# A nanobody against a pyridoxamine 5'-phosphate oxidase family protein

The target is a pyridoxamine 5'-phosphate oxidase family protein from Propionibacteriaceae, possibly a single domain of it. The site spans its N-terminal stretch and helices, two strands joined by a short turn, and a strand near the C-terminus.

Target sequence: MTTADDLTQALDEAQSWQFLTEHRIGRLAIVIGGEPDIFPVNYVVDGRSIVFRTAEGSKMLAVALGGRMAFQVDEWDHTGAVSVLAHGTARELGPGEIQSVEQLGLTPWVATLKVHWVRLEVDEIAGRAFAFGPEPEDFHPLG

Starting nanobody: EVQLVESGGGVVQPGGSLRLSCVASRITDDPFSVAWYRQTPGNQRDWLATIFHGGTTIYADSVKGRFTVSRDNAKNTVYLQMNSLRPEDTALYYCRDSFGRYWGQGTLVTVSS

Computed backbone of the complex, before any changes:
């Protein structure tokens, strides 16, 4: 018999990074003056780091440089869910790095003329997967 | 619309192997996950393994190390490789995808000497 503990499993590091490469939008968590904020970002994975663009003057840019941040991506459907959480420290990219990352196809949602490229250097990453057990036959939620 | 059909069951000796297949009856470009289950008479279906559409896999403790799930995207097929089979693995085996609304007929695996 499958137990509840069987239905929730930790991913190893390789699985967690592979999951991040399959997605393009994540959630960046920051702390400003003790207050947490969460922002959606369009990102790419580059090695063991996460790269995104942000507008000049944005609240996210002011905090991201040199700050410790968390980054999260998930997916779910009727069979289960996967969630990956990464922690790291952000820095701004130099011009040569920007050229390299542009080849990875990062495209922001917001069209701005002046953007900053930020790299989250990841030092902790953890993933979890959740399997949903079978529902009884004939049971259908309101749909 | 999309249905999955289980196949590959049969009779095998303890310690033997079988590979089950879970084939989509219609092709779709939508991402989907597949989960494998098994059932003995008078009991609920037990979850065995899931392969998520991104390739992540997880397994129930009872089969970890013995069963492996994999996907062949070109054939729209998910496999359950079962090794080191034991008599208690005897069951009707089912797969279901992330769009599944009902159970198929399953494929019977019998492990006996």
């Amino acid at each position: 018999m499958t137990t509840a503990d069987d239905l929730t499993q930790a991913l190893d590091e390789a699985q967690s990074w592979q999951f991040l490469t399959e997605h393009r939008i994540g959630r960046l968590a920051i702390v400003i003056g003790g207050e947490p904020d969460i922002f959606p970002v369009n990102y790419v994975v580059d090695g063991r780091s996460i790269v995104f663009r942000t507008a000049e003057g944005s609240k996210m840019l002011a905090v991201a440089l040199g700050g410790r941040m968390a980054f999260q991506v998930d997916e779910w459907d009727h069979t289960g869910a996967v969630s990956v959480l990464a922690h790291g420290t952000a820095r701004e990219l130099g011009p040569g790095e920007i050229q390299s990352v542009e080849q990875l196809g990062l495209t922001p949602w917001v069209a701005t003329l002046k953007v900053h490229w930020v790299r989250l250097e990841v030092d902790e990453i953890a993933g979890r997967a959740f399997a949903f057990g079978p529902e009884p036959e004939d049971f259908h939620p309101l749909g | 619309e999309v249905q999955l059909v289980e196949s590959g069951g049969g009779v095998v000796q303890p310690g033997g192997s079988l590979r089950l297949s879970c084939v989509a009856s219609r092709i779709t470009d939508d991402p989907f996950s597949v989960a494998w289950y098994r059932q003995t008479p008078g009991n609920q279906r037990d979850w065995l393994a899931t392969i998520f559409h991104g390739g992540t896999t997880i397994y129930a403790d009872s089969v970890k190390g013995r069963f492996t799930v994999s996907r062949d995207n070109a054939k729209n097929t998910v496999y359950l490789q079962m090794n080191s089979l034991r008599p208690e693995d005897t069951a009707l085996y089912y797969c279901r995808d992330s769009f599944g609304r009902y159970w198929g007929q399953g494929t019977l695996v019998t492990v006996s000497s």

Every structure here is modelled, and every verdict on binding is a prediction from the model's interface score, not a measurement. Numbering runs sequentially along each chain, without an antibody scheme.

Initially, the nanobody's CDR1 and CDR3 meet the target's turn around D77 to T79, while CDR2 lies across target V82 and A129. Framework residues reach the target's N-terminal stretch and P134. Substitutions are always in the nanobody, and each design is built on and compared with the working design, the best so far.

## CDR1 and CDR3 at the turn, CDR2 on the strands

The first design substitutes S to L at position 33 in CDR1 and S to Q at position 98 in CDR3. It ranks far worse than the start. Both serines touch target D77, S33 through a hydrogen bond, and with their replacements the model cannot place the nanobody reliably. The larger side chains may crowd the turn, though neither can be blamed alone.

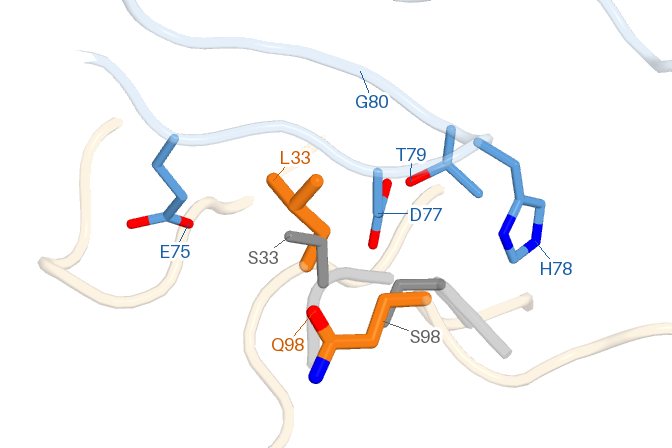
S to L at position 33 and S to Q at position 98 near target D77, H78 and T79, with old side chains gray, new ones orange and target residues blue. Only one of the repeated predictions is pictured each time, with dashes for its possible hydrogen bonds; some don't hold up in repeat predictions, and the text doesn't count them.

The next combines T to I at position 56 in CDR2 with S to G at position 98 and G to S at position 100 in CDR3. Predicted binding is stronger. T56 rests on target L11 and V82, whereas I56 meets L11 and F19, greasy neighbors that plausibly suit it. G98 trades contact with target D77 for a backbone-to-backbone hydrogen bond with H78. Position 100 makes no lasting contact either way, and framework D46 gains hydrogen bonds to target T2. The credit cannot be divided, and all three substitutions enter the working design.

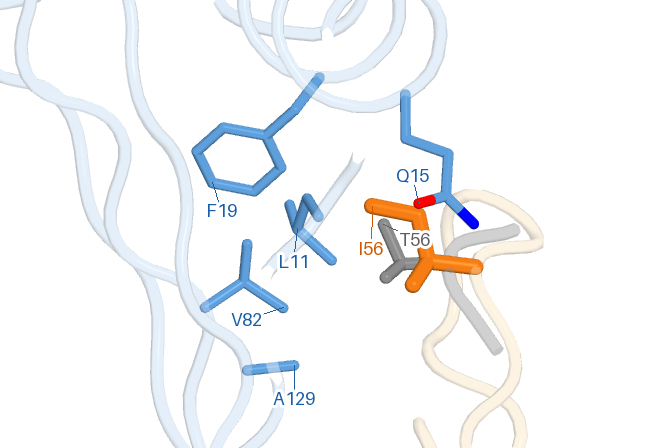
T to I at position 56, with target L11, Q15, F19 and V82.

Substituting F to I at position 52 and I to V at position 58, both in CDR2, gives a design that is inferior by the score. The F52 ring covers target G80, A81, V82 and A129, but isoleucine reaches only V82. V58 keeps target Q9 and A131 while shifting from A129 toward L7 and T8, and the framework's hydrogen bonds to T2 disappear. Reduced coverage of the strands is a likely cost.

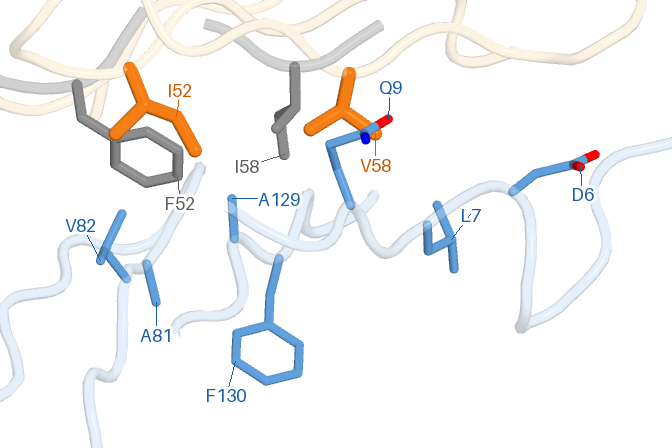
F to I at position 52 and I to V at position 58, with target Q9, A81, V82 and A129.

With A to L at position 35 alone, predicted binding is much weaker. A35 sits against target T79, and the leucine variant has no dependable pose. The likely inference is that this spot has room for a methyl group but not for leucine.

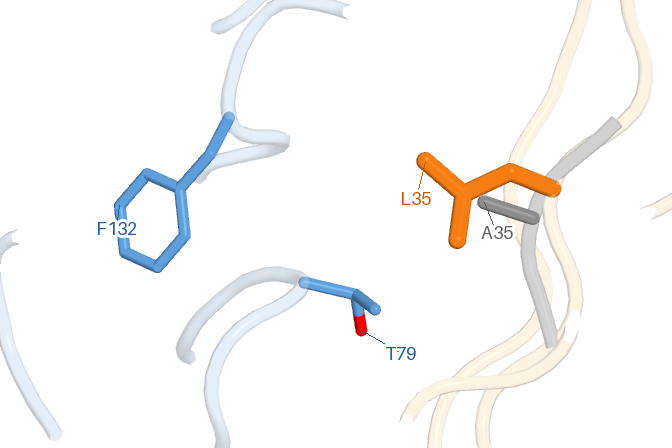
A to L at position 35, with target T79 and F132.

Another design makes I to L at position 58, Y to L at position 59 and R to H at position 96. Its rank is essentially unchanged. L58 keeps isoleucine's target partners, Q9, A129 and A131, and adds T8 and F130. L59 loses the backbone hydrogen bond to target Q9, while position 96 only grazes T79 with either residue. Elsewhere, nanobody F32 gains packing and R45 loses its salt bridge to target E137. Gains and losses may cancel, and the working design stays as it is.

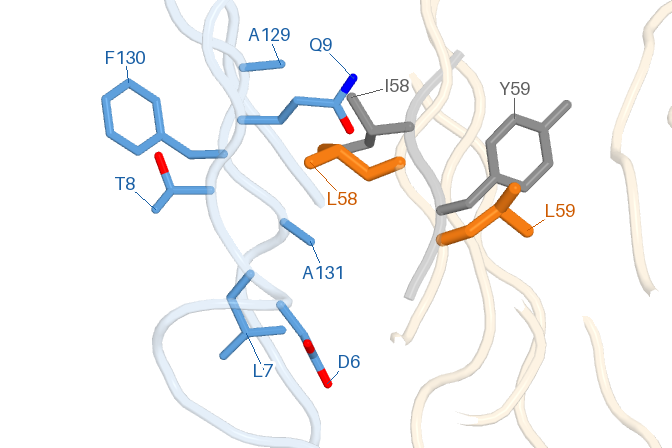
I to L at position 58 and Y to L at position 59, with target D6, Q9, A129 and A131.

## The acidic pair E75 and D77 and its surroundings

On its own, S to E at position 33 ranks worse. Serine hydrogen bonds to target D77 through both side chain and backbone. Glutamate loses these bonds and brings a negative charge close to target E75 and D77, and nanobody G98 lets go of H78. Charge repulsion probably adds to the cost of a longer side chain.

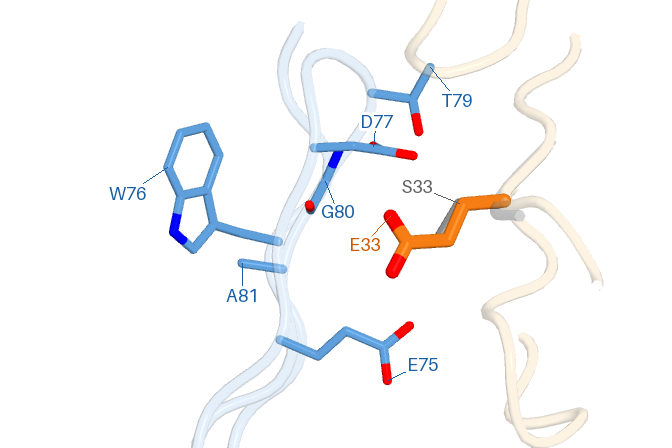
S to E at position 33, with target E75, D77 and T79.

F to Y at position 52, I to N at position 58 and D to F at position 97 are tried together. The result is far inferior by the score. Beforehand, F52 and I58 cover the target's strands and D97 just brushes T79; afterward, no trustworthy complex emerges. A polar amide may sit poorly against target A129 and A131, but this design cannot separate the three effects.

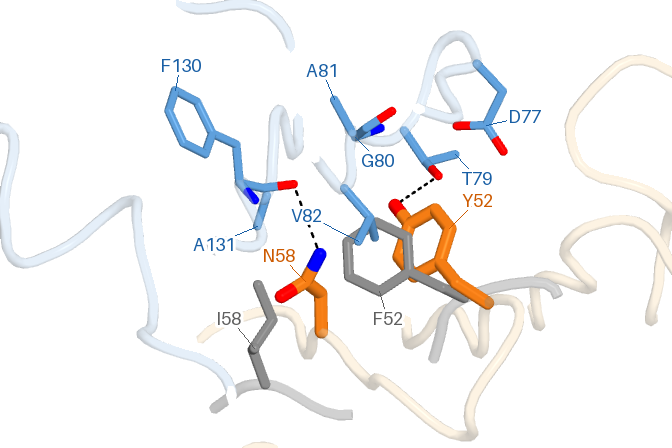
F to Y at position 52 and I to N at position 58, with target G80, V82, F130 and A131.

For F to P at position 52, G to E at position 98 and R to H at position 101, predicted binding is far weaker. The pose is too uncertain to read contacts from. Proline removes the ring lying on target G80 to V82 and constrains the backbone, and glutamate puts an acid near target D77 where glycine bonds to H78. Either could hurt, whereas R101 has no stable target contact to lose.

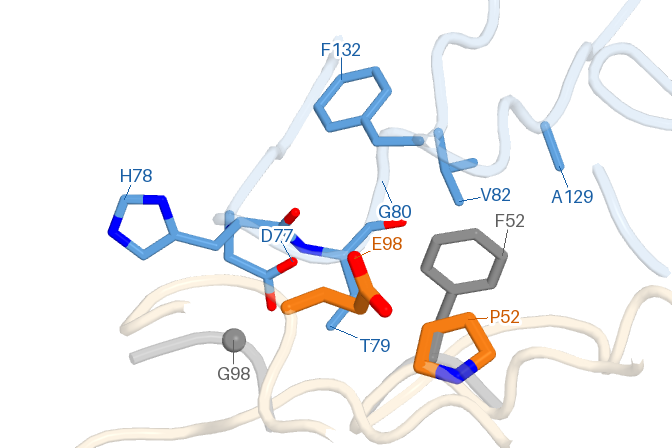
F to P at position 52 and G to E at position 98, laid onto the earlier design's pose, with target D77, H78, G80 and V82.

Pairing S to Q at position 33 with F to Y at position 52 yields a design that ranks worse. Q33 keeps a hydrogen bond to target D77 and adds bonds to T79 and the G80 backbone, while Y52 bonds to the target's F130 backbone. However, the backbone bond from position 33 to D77 goes, nanobody I58 leaves target A131, and CDR3 rearranges its bonds to H78. New hydrogen bonds do not guarantee a better prediction, perhaps because making room for them disturbs the fit.

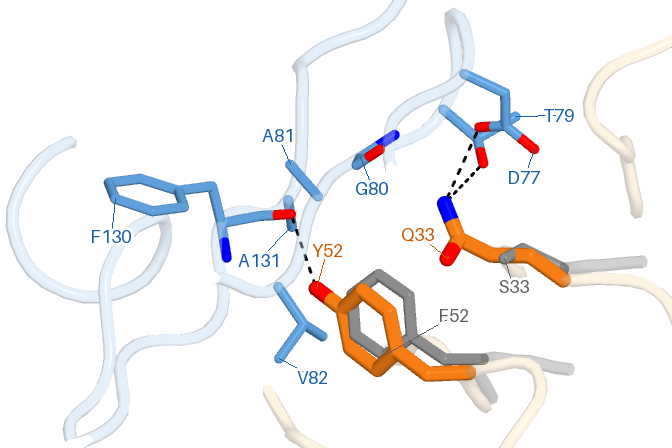
S to Q at position 33 and F to Y at position 52, with target D77, T79, G80 and F130.

Within CDR3, the next design substitutes D to N at position 97, G to F at position 98 and R to H at position 101. It is inferior by the score. N97, replacing a barely engaged aspartate, gains a backbone hydrogen bond to target H78. F98 lies against target D77 and H78 with a backbone bond of its own, and position 101 stays uninvolved. Meanwhile, framework R45 and D46 lose their links to target E137 and T2, so a bulkier CDR3 may shift the whole nanobody.

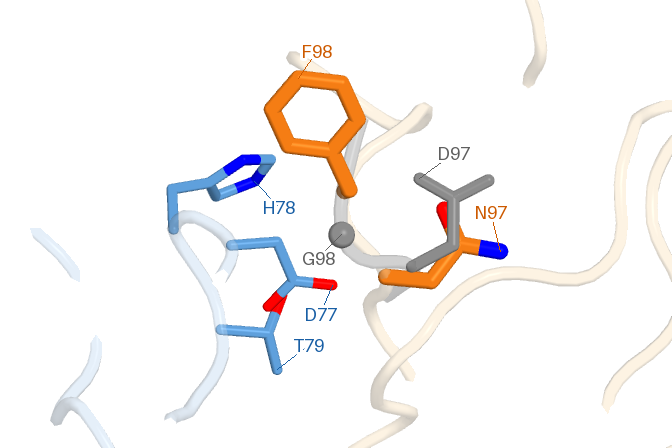
D to N at position 97 and G to F at position 98, with target D77, H78 and T79.

## CDR2 and the surface around V82

With T to N at position 50, F to I at position 52 and I to M at position 56, predicted binding is weaker. Where T50 makes only glancing contact, N50 hydrogen bonds to the target's T79 backbone. M56 keeps target L11 and swaps F19 for Q15, and nanobody S33 loses its side-chain bond to D77. I52 again touches only target V82, which strengthens the suspicion that the ring matters.

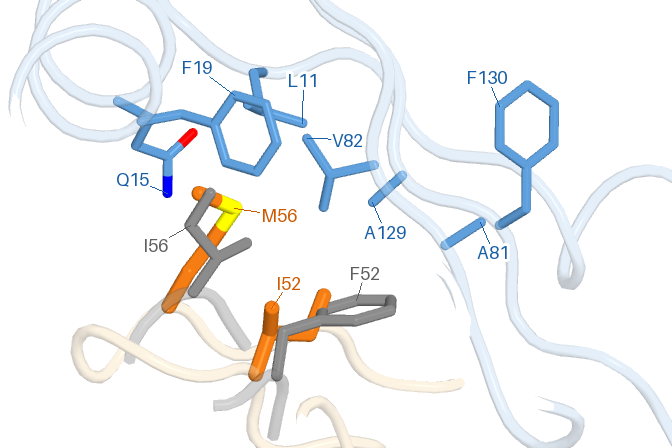
F to I at position 52 and I to M at position 56, with target L11, Q15, F19 and V82.

Now F to Y at position 52 is made alone. This design ranks better and becomes the working design. Tyrosine keeps the ring's contacts with target G80, A81, V82 and A129, and its hydroxyl can account for a new hydrogen bond to the F130 backbone. Nanobody F32 settles onto target F19, E75 and W76, although H53 loses its hold on E75 and I56 leaves F19. The two earlier designs containing Y52 therefore seem to suffer from its companions: Q33 in one, and N58, F97 or both in the other.

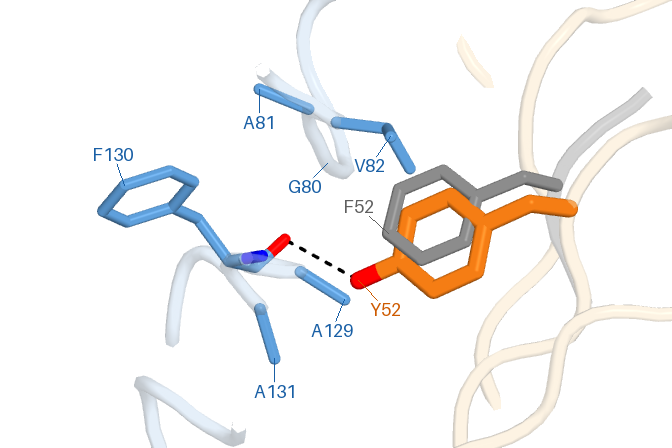
F to Y at position 52, with target G80, A81, V82, A129 and F130.

The following design carries Y to D at position 52, I to N at position 58 and Y to K at position 102. It ranks much worse, and the model settles on no convincing pose. Y52 and I58 lie on the target's strands and Y102 on its H140, so charged or polar groups replace three packing side chains. Lost nonpolar contact is a plausible cause, though no one position is singled out.

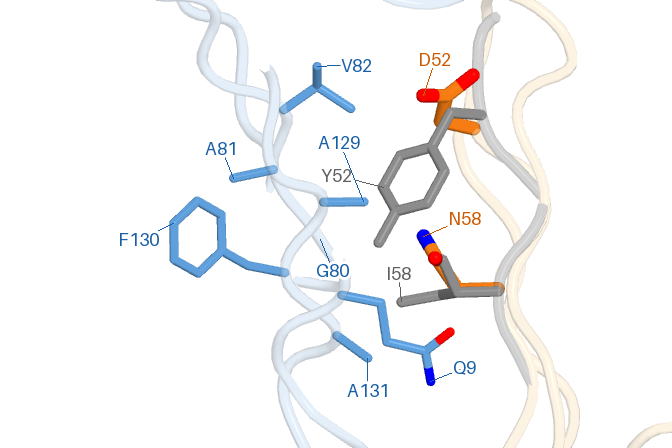
Y to D at position 52 and I to N at position 58, laid onto the earlier design's pose, with target Q9, V82, A129 and A131.

## CDR1 and CDR2 beside F19 and E75

Combining F to Y at position 32, Y to F at position 52 and G to S at position 54 makes a design that is inferior by the score. F32 nestles among target F19, E75, W76, A81 and V82, but Y32 holds no persistent contact, perhaps because its hydroxyl does not fit there. F52 keeps its packing and loses the bond to target F130, undoing the previous gain. S54 adds contacts with target Q18, F19 and E22, where glycine only skims E22, but the design still falls short.

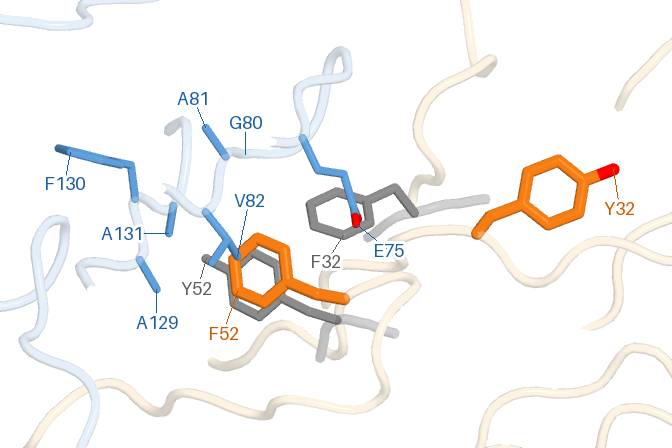
F to Y at position 32 and Y to F at position 52, with target E75, A81, V82 and F130.

S to A at position 33 comes with H to R at position 53. Predicted binding is stronger, and both are kept. A33 gives up serine's side-chain hydrogen bonds but retains a backbone bond to target D77 and fits against T79 and G80. That suggests small size matters more here than a hydroxyl. H53 hardly reaches target E75, whereas the longer, positively charged R53 forms a salt bridge with it. Either substitution, or both, may supply the gain.

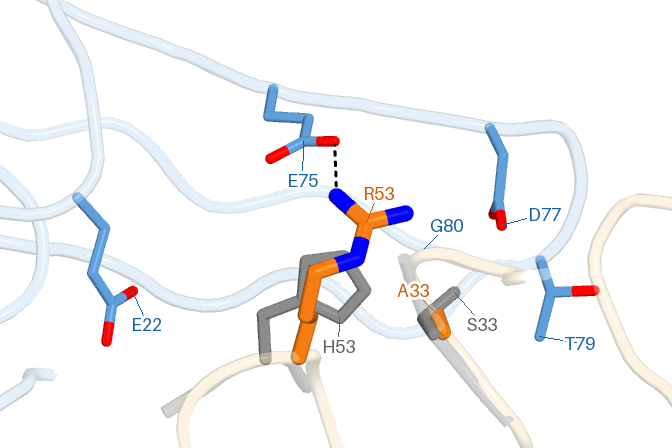
S to A at position 33 and H to R at position 53, with target E75, D77, T79 and G80.

## The whole interface

That last design is the best overall. It ranks far better than the start and has a confidently modelled interface. It carries A33, Y52, R53, I56, G98 and S100.

Final nanobody: EVQLVESGGGVVQPGGSLRLSCVASRITDDPFAVAWYRQTPGNQRDWLATIYRGGITIYADSVKGRFTVSRDNAKNTVYLQMNSLRPEDTALYYCRDGFSRYWGQGTLVTVSS

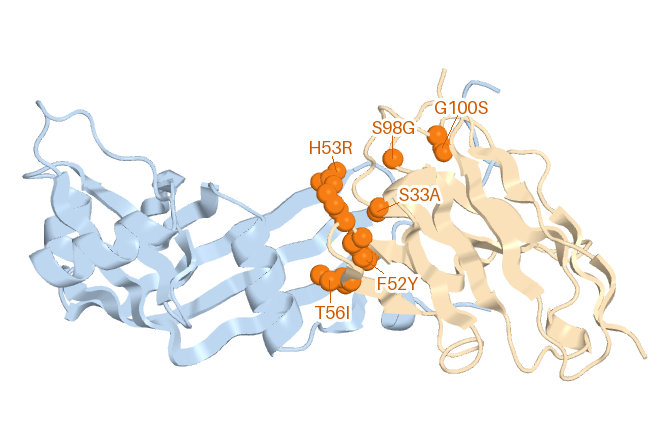
The final complex, with the target pale blue, the nanobody pale orange and side chains that differ from the start as orange spheres.

The predictions favor aromatic rings on the target's surface around V82: phenylalanine at nanobody position 32 and tyrosine at 52, which also bonds to the target's F130 backbone. Nonpolar side chains suit positions 56 and 58, against target L11 and A129. Small residues at 33, 35 and 98 appear to fit best beside the target's D77 to G80 turn, where nanobody backbone supplies the hydrogen bonds. Arginine at 53 complements target E75. Framework W47 on the target's N-terminal stretch, and Y37 and W103 on its P134, also carry the interface, though none is varied here.

The predictions argue against bulk at positions 33 and 35, and against adding an acid near target E75 and D77. With less certainty, because these changes come in combinations, they also disfavor losing the ring at 52, tyrosine at 32, asparagine at 58 and large residues at 98.